# Side-chain replacements in an antibody Fv modelled against a cupin domain protein

## The starting interface

The starting design was an antibody Fv set against a cupin domain-containing protein from Flavobacteriales. All structures and outcomes were computed, and none was tested experimentally.

Target: MKVKKNPKTQLLSEGKVFKNLKMMAEANTIGPKHLSVEESVLVILKGKAVLKINDKEYALEVGETKIIPGGIEHYLEIIEDTEAIHIMPVDNKIKILIE

Starting design: VH: EVQLVQSGAEVKKPGASVKVSCKASGYTFTDGYMYWVRQAPGQGLEWIGEIIIKYNVINFNEKFKSRATLTVDTSTSTAYLELSSLRSEDTAVYYCAREYGDTYWGQGTLVTVSS VL: DIQMTQSPSSLSASVGDRVTITCKASQNVILGVAWFQQKPGKAPKGLIRSMSRLQSGVPSRFSGSGSGTDFTLTISSLQPEDFATYYCQQDIYLPDTFGQGTKVEIK

In silico complex, binder last:
């Protein structure tokens, strides 16, 4: 049984077009449901996670990337201690839903 | 130039409904999102809800969810907040705000609810 | 819901003073912090978005900073037009929440 826990998140860098956020999450946790206004890219740096989106699951490991569409709720289930980068437009807005 | 122009002040009795409009100009209406905030006399700001227009994704403060409706008319670039079952505690200035990078606010609409 | 707690609730200051207003979130709100200025009888005006990005047309004497749960709005040299109430907002966790406001008054 996995525990709901918000990941630690940090702004790494910001340009005129893109910004990059680092996410760090502990094994055996479930991140919050969220969505964003714009499409984004998730890049796994360490660990292993499962992306849950549109009633589908995508296992993600080191070096794997995923395009996440705008306007679609999704969340991560963390299998191993995971570090990832979210690449998104600078004006992108993320909304984190309840629970 | 970004402008949000809201409908005029309203006086309502308890139990009635009110519909506030917010007409946008100066930007692509479907970019970003629009949210609604109210401010009771002498009080701070209270978020009511938002709409991400291009996906028609609507999020509410649970406090208002059963009484509030957010809609848009993209042909007129106008957003609407409807609040039903009004009470005296709903007396406030209601603002629309638009965010896509910068944030812009409408001028506000005073809604007075009194017997 | 995430509570945003501003400090101080009010302050008195003179033209030319450096003014600092803080906002503490009840949990990490990442970049999702904005600051607004409101004068009596007027709509709020955006100052800072995404913690530290100055909105277009806002004077450079305004700046925002912070991390995690602790955020600061700074006015480097207070001007007569800056006497107003200031609000912080977190806009990443639903529902969006505002701080209670900080009134900046003439000393």
């Amino acid at each position: 049984m996995k525990v709901k826990k918000n990941p630690k998140t940090q702004l790494l860098s910001e340009g005129k077009v893109f910004k990059n956020l680092k996410m760090m999450a502990e094994a055996n946790t479930i991140g919050p449901k969220h969505l964003s206004v714009e499409e984004s890219v998730l890049v796994i740096l360490k660990g292993k996670a499962v992306l849950k989106i549109n009633d589908k699951e995508y296992a993600l490991e080191v070096g794997e990337t995923k395009i996440i569409p705008g306007g679609i709720e999704h969340y991560l289930e963390i299998i191993e201690d995971t570090e990832a980068i979210h690449i998104m437009p600078v004006d992108n807005k993320i909304k984190i839903l309840i629970e | 130039e970004v402008q949000l122009v809201q409908s005029g002040a309203e006086v309502k009795k308890p139990g009635a409904s009110v519909k506030v409009s917010c007409k946008a100009s100066g930007y692509t209406f479907t970019d970003g999102y629009m949210y609604w905030v109210r401010q009771a006399p002498g009080q701070g700001l209270e978020w009511i809800g938002e709409i991400i227009i291009k996906y028609n994704v609507i999020n509410f403060n649970e406090k208002f969810k059963s009484r509030a409706t957010l809609t848009v008319d993209t042909s007129t670039s106008t957003a609407y907040l409807e609040l039903s079952s009004l009470r005296s505690e709903d007396t406030a200035v209601y603002y629309c705000a638009r965010e896509y990078g910068d944030t812009y606010w409408g001028q506000g609409t005073l809604v007075t609810v009194s017997s | 819901d995430i509570q945003m707690t501003q400090s101080p609730s009010s302050l008195s200051a003179s033209v030319g003073d450096r003014v600092t207003i803080t906002c503490k979130a009840s949990q990490n709100v990442i970049l999702g912090v904005a600051w607004f200025q409101q004068k009596p009888g007027k709509a709020p005006k955006g100052l800072i978005r995404s913690m530290s990005r100055l909105q277009s047309g806002v004077p450079s004497r305004f700046s925002g900073s912070g991390s995690g749960t602790d955020f600061t709005l700074t006015i480097s040299s207070l001007q007569p037009e800056d006497f107003a109430t200031y609000y912080c907002q977190q806009d990443i966790y639903l529902p969006d929440t505002f701080g209670q406001g900080t009134k900046v008054e003439i000393k």

Numbering is sequential along each chain. H: and L: mark the binder's heavy and light chains, and unprefixed residues belong to the target.

CDR-L3 lay along the target's I94–I96 strand, where L:I92 and L:L94 made backbone hydrogen bonds with I96. L:D91 and H:E99 formed salt bridges with K93, as H:E50 and L:D96 did with K95, and H:Y33 rested against both lysines. The heavy chain also covered neighboring loops: H:I52 met V37, H:K54 and H:Y100 bonded to E38, and H:Y55 lay over G70 and G71. Elsewhere, L:R53 paired with E14 and D91, and L:Y93 hydrogen-bonded to N6.

Each design was made from, and compared with, the best one so far, called the parent.

## The V37–E38 loop and the I94–I96 strand

Design 1 combined H:Y33H, H:Y55F, H:V57A and H:Y100L and was predicted to impair binding. In CDR-H3, leucine could not reproduce the hydrogen bond from H:Y100 to E38, while the histidine in CDR-H1 kept contact with K93 but lost K95. The CDR-H2 contacts changed less, with H:F55 still covering G70 and G71. The starting design remained the parent.

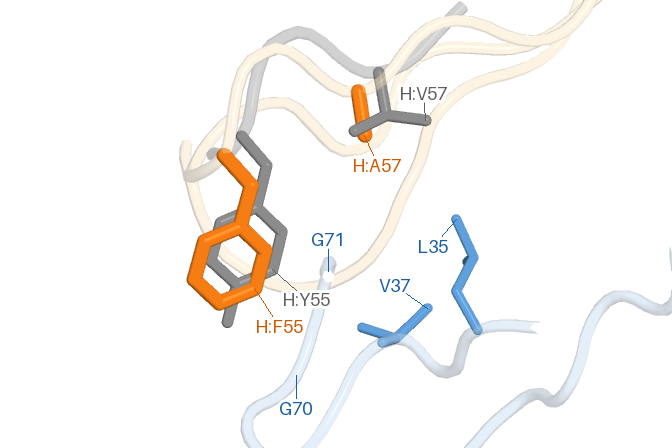
H:Y55F and H:V57A near L35, V37, G70 and G71, with old side chains gray, new ones orange and target residues blue. Dashes in these pictures mark polar contacts in a single prediction; a bond that most other predictions lack is treated as absent in the text.

Design 2, with L:G32D and L:I92L, was predicted to improve binding. The aspartate brought a negative charge in CDR-L1 to the fringe of K93, where glycine had made no lasting contact. Leucine preserved the packing on I94 and I96 and the backbone bond to I96, and H:Y33 gained contact with V37. Either replacement could have been responsible, and both passed into the new parent.

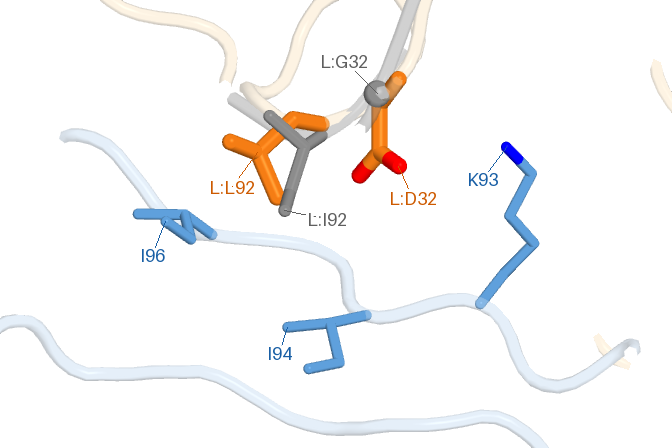
L:I92L and L:G32D with K93, I94 and I96.

In design 3, H:G32L and H:K54V were predicted to impair binding severely. Valine removed the salt bridge between H:K54 and E38, and leucine lost the glycine's faint contact with V37. Leaving E38 without its positive partner was a plausible cause, although a bulky residue may also have strained CDR-H1.

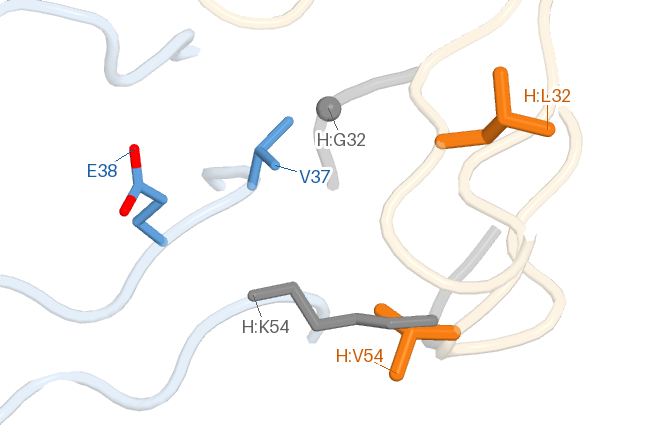
H:K54V and H:G32L beside V37 and E38.

Design 4 carried H:K54R, H:V57S, H:E99Q and L:D96Y, which together were predicted to improve binding. Arginine maintained the salt bridge to E38, and the serine hydroxyl added a hydrogen bond to the G71 backbone, which valine could only lean against. H:Q99 gave up the salt bridge to K93, and L:Y96 met K95 through a hydrogen bond instead of an ion pair. H:Y100 gained packing on D91, L:R53 lost its pairing with D91, and the backbone bond of L:D91 moved from K95 to K93. The lysines apparently did not need every acidic partner. This design became the parent.

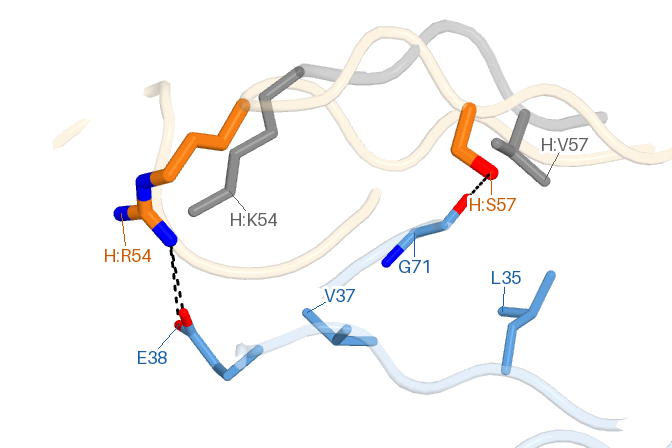
H:V57S and H:K54R with L35, V37, E38 and G71.

## The D91–K95 segment and its surroundings

For design 5, L:R53Y and L:D91R were predicted to impair binding greatly, and no reliable arrangement of the complex emerged. The parent's L:R53, in CDR-L2, had paired with E14, and L:D91 with K93. Tyrosine removed the first charge and arginine reversed the second, so repulsion from K93 was a reasonable suspicion, though the new contacts could not be established.

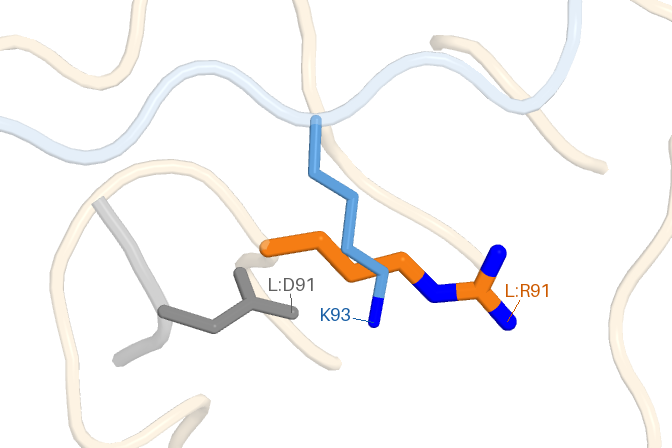
L:D91R near K93.

Design 6 introduced H:Y100S and H:G101V into CDR-H3 and was predicted to impair binding substantially. The tyrosine had spanned E38 and D91 and hydrogen-bonded to E38. Serine also has a hydroxyl but was probably too short, and it only grazed D91. New packing between H:V101 and D91 did not compensate.

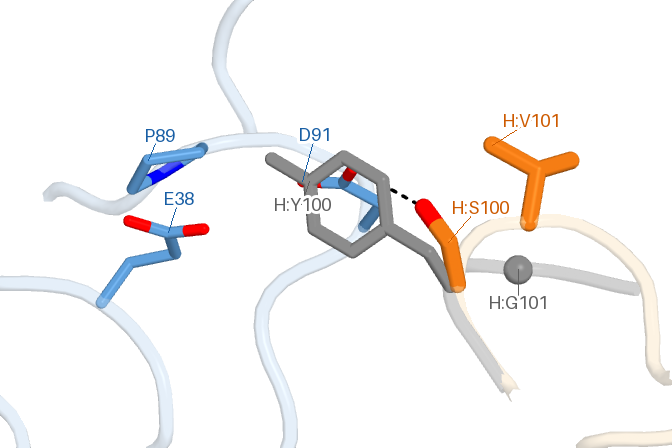
H:Y100S and H:G101V with E38, P89 and D91.

The replacements in design 7, H:Y33D and L:M51A, were predicted to improve binding. H:Y33 had touched V37, K93 and K95, with a hydrogen bond to K95, whereas the smaller aspartate formed a salt bridge with K95. H:Y100 now reached V37 and L:Y96 packed against K95, suggesting that neighbors covered for the missing ring. Neither residue at L:51, in CDR-L2, held a contact with the target, but an indirect contribution remained possible. Both replacements were carried into the new parent.

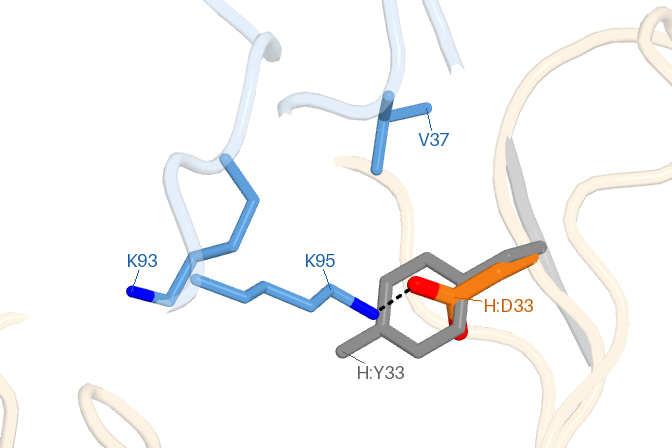
H:Y33D with V37, K93 and K95.

With H:I52Q, H:G101H, L:D91I and L:L92D, design 8 was predicted to impair binding severely, and its placement on the target was uncertain. Polar residues replaced the hydrophobic ones that had met V37 and I96, isoleucine removed a charge facing K93, and histidine added bulk near D91. Any of these could have been unfavorable.

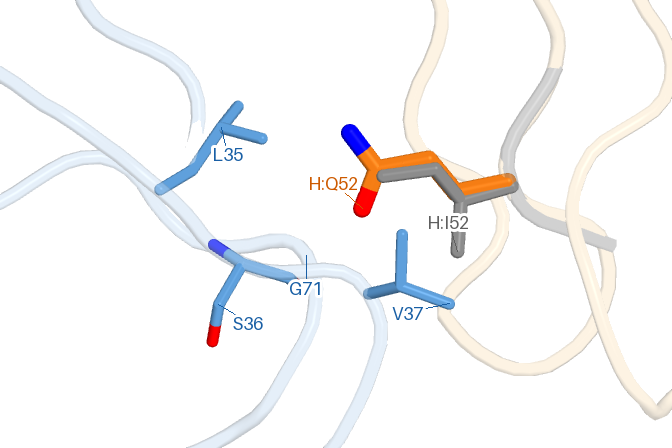
H:I52Q near L35, S36, V37 and G71, with the variant laid onto the parent's pose.

Design 9 paired H:Y55L with H:Y100F and was predicted to impair binding by a wide margin. Leucine retained G71 but lost G70, and H:S57 also parted from G71. Phenylalanine, which lacks only the tyrosine hydroxyl, held none of the former contacts with V37, E38 or D91. The hydrogen bond to E38 may therefore have anchored the ring, although the CDR-H2 replacement shared in the outcome.

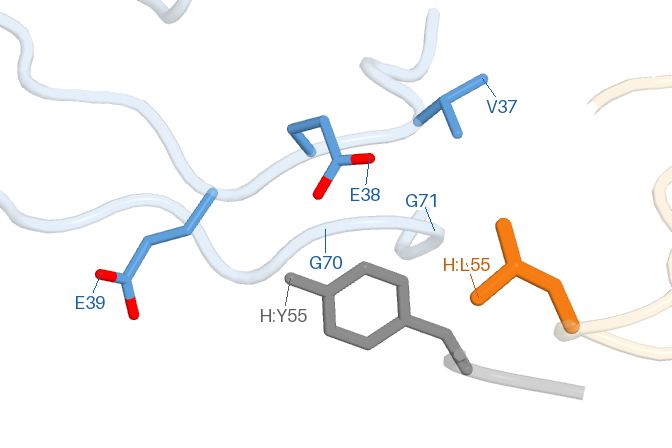
H:Y55L with V37, E38, E39, G70 and G71.

Design 10 restored the starting residues through H:R54K and L:D32G and was predicted to leave binding essentially unchanged. Lysine paired with E38 as arginine had. Glycine lost the salt bridge that L:D32 had by then formed with K93, perhaps at little cost because L:D91 also served that lysine. The parent was retained.

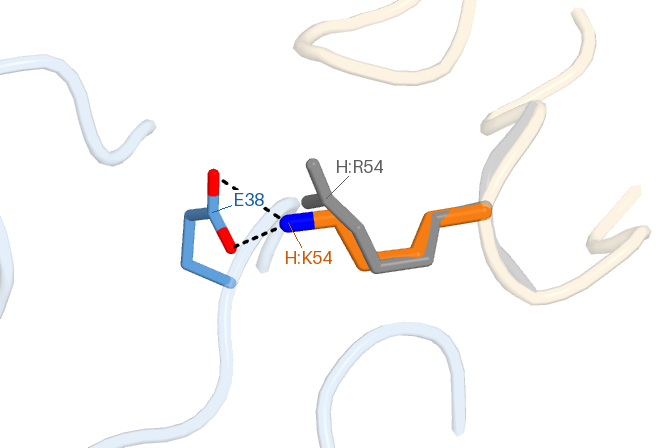
H:R54K beside E38.

## CDR-L3 and CDR-H1

L:D91P and L:Y93A, in design 11, were predicted to impair binding strongly. Proline still touched K93 but, having neither a charge nor a backbone NH, kept neither the salt bridge nor the backbone hydrogen bond. Alanine retained contact with I98 while losing the tyrosine's packing on I96 and its bond to N6. Both replacements likely loosened CDR-L3 from the strand.

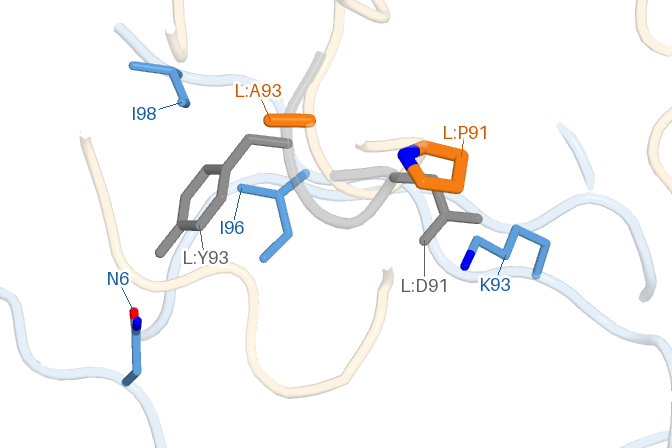
L:Y93A and L:D91P with N6, K93, I96 and I98.

Design 12 contained H:G32Y and L:Y93F and was predicted to impair binding. Phenylalanine stayed on I96 but lost I98 and the hydrogen bond to N6. H:Y32 found no stable partner, and the CDR-H2 contacts rearranged: H:R54 and H:Y55 bonded to the V37 backbone, while H:I52 left V37 and H:S57 lost its bond to G71. The missing hydroxyl, the added bulk or both may have mattered.

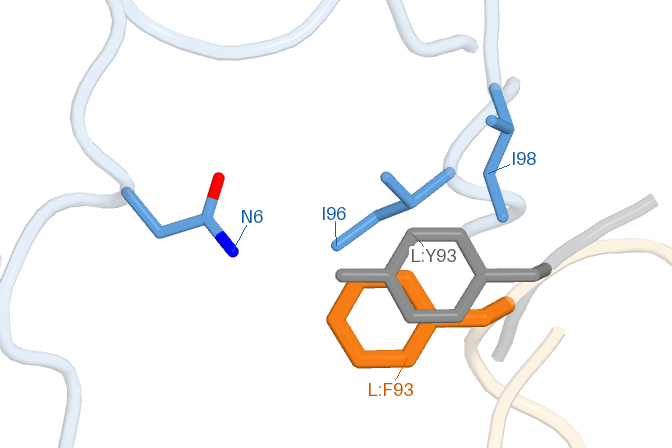
L:Y93F with N6, I96 and I98.

In design 13, the adjacent replacements H:G32P and H:D33M were predicted to impair binding. Methionine only brushed V37 and K95 where aspartate had formed a salt bridge, and L:Y96 no longer packed against K95. Proline made no lasting contact. Like leucine and tyrosine before it, it may have disfavored a loop shape accessible to glycine.

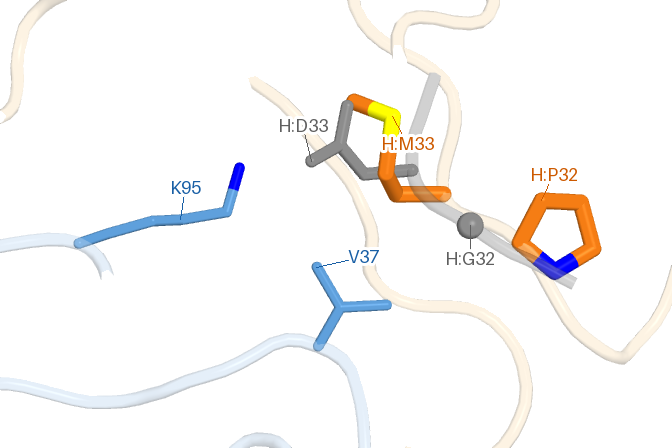
H:D33M and H:G32P near V37 and K95.

## CDR-H3 and the neighboring contacts

Design 14, bearing H:Y100H and L:Y96D, was predicted to impair binding. The shorter histidine made only glancing contact with E38 and D91 and lost both V37 and the hydrogen bond to E38. L:D96 regained a salt bridge with K95, but the tyrosine's packing went, along with that of H:E50 and the backbone bond from L:D91 to K93. The added ion pair apparently did not offset the looser fit.

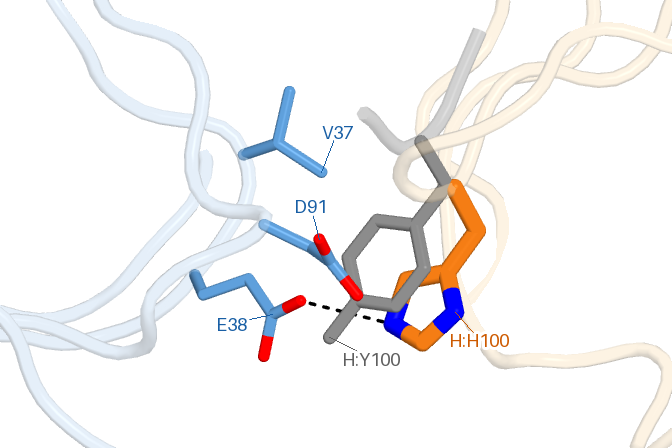
H:Y100H with V37, E38 and D91.

For design 15, H:G101K and L:L92F were predicted to impair binding heavily. The binder shifted on the target. L:F92 lay against T9, abandoning the packing and backbone bond that leucine had made with I96, and H:K101 came only to the edge of E38. CDR-L1 gained contacts with T9, L11 and E14 as H:I52 left V37. One or both larger side chains probably did not fit the original arrangement.

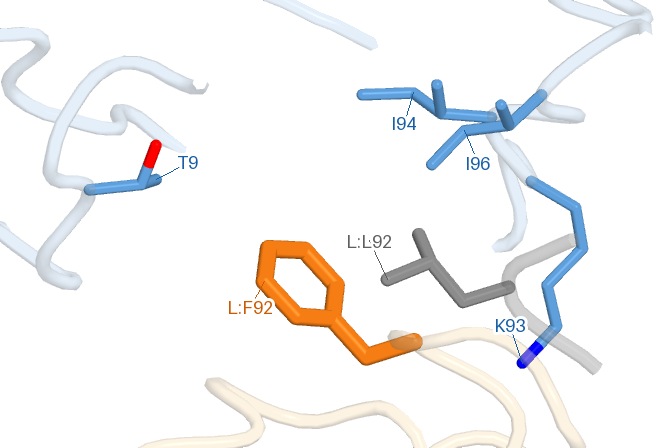
L:L92F with T9, K93, I94 and I96.

Design 16 combined H:R54K, H:S57A, H:Y100H and L:Y96D and was predicted to impair binding greatly. As in design 14, histidine lost the bond to E38, and L:D96 paired with K95. Lysine kept the E38 salt bridge, but alanine touched G71 without bonding to its backbone. Because H:R54K had been tolerated in design 10, the larger setback relative to design 14 pointed tentatively to the serine hydroxyl.

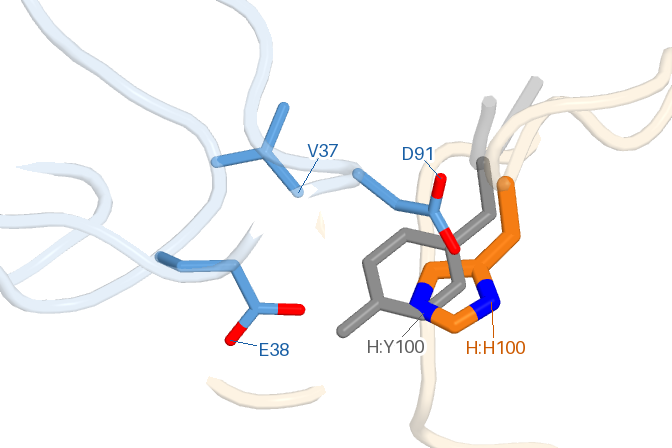
H:Y100H near V37, E38 and D91.

In design 17, H:D33E, H:Q99E, H:Y100H and L:L31E were predicted to impair binding. H:E33 preserved the salt bridge to K95, but H:E99 merely skimmed K93 and L:E31, like the leucine before it, had no steady partner. Histidine again kept D91 while losing V37 and E38. The added negative charge thus produced no new pairing to make up for the tyrosine.

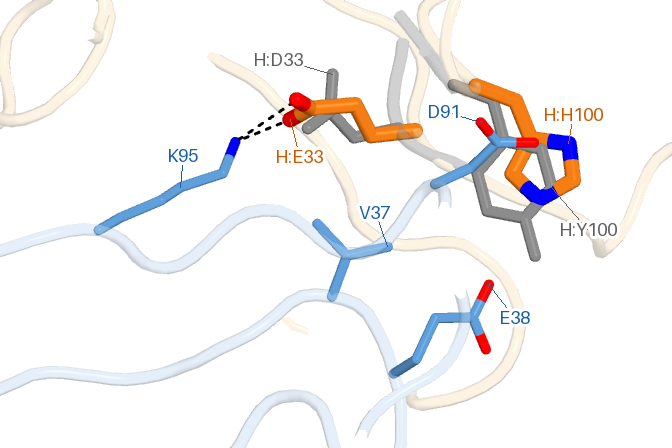
H:Y100H and H:D33E with V37, E38, D91 and K95.

## The selected interface

Design 7 was the best overall and was predicted to improve binding greatly over the start, with a confidently modelled interface. It carried H:Y33D, H:K54R, H:V57S, H:E99Q, L:G32D, L:M51A, L:I92L and L:D96Y.

Selected design: VH: EVQLVQSGAEVKKPGASVKVSCKASGYTFTDGDMYWVRQAPGQGLEWIGEIIIRYNSINFNEKFKSRATLTVDTSTSTAYLELSSLRSEDTAVYYCARQYGDTYWGQGTLVTVSS VL: DIQMTQSPSSLSASVGDRVTITCKASQNVILDVAWFQQKPGKAPKGLIRSASRLQSGVPSRFSGSGSGTDFTLTISSLQPEDFATYYCQQDLYLPYTFGQGTKVEIK

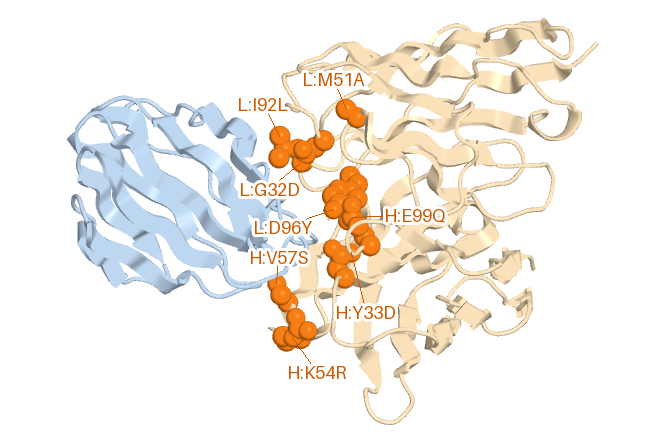
The whole complex, with the target pale blue, the binder pale orange and side chains that differ from the start as orange spheres.

Because replacements always came in groups, preferences at single positions remained inferences. Along the K93–I96 segment, the predictions favored aspartate at L:91 facing K93, acidic residues at H:33 and H:50 facing K95, and tyrosine at L:96 against that same lysine. They also favored aliphatic residues at L:92 and L:94 with their backbone bonds to I96 intact, and a tyrosine at L:93 reaching N6.

Around V37 and E38, the predictions favored tyrosine at H:100, either lysine or arginine at H:54, and a hydrophobic residue at H:52. An aromatic ring at H:55 and serine at H:57 suited the G70–G71 loop, and arginine at L:53 complemented E14.

The predictions disfavored every design that replaced H:Y100, L:D91, L:Y93 or the glycines at H:32 and H:101, as well as those with a charged or aromatic residue at L:92. Extra acidic residues were not reliably helpful, and preserving packing and hydrogen bonds appeared to matter more than adding salt bridges.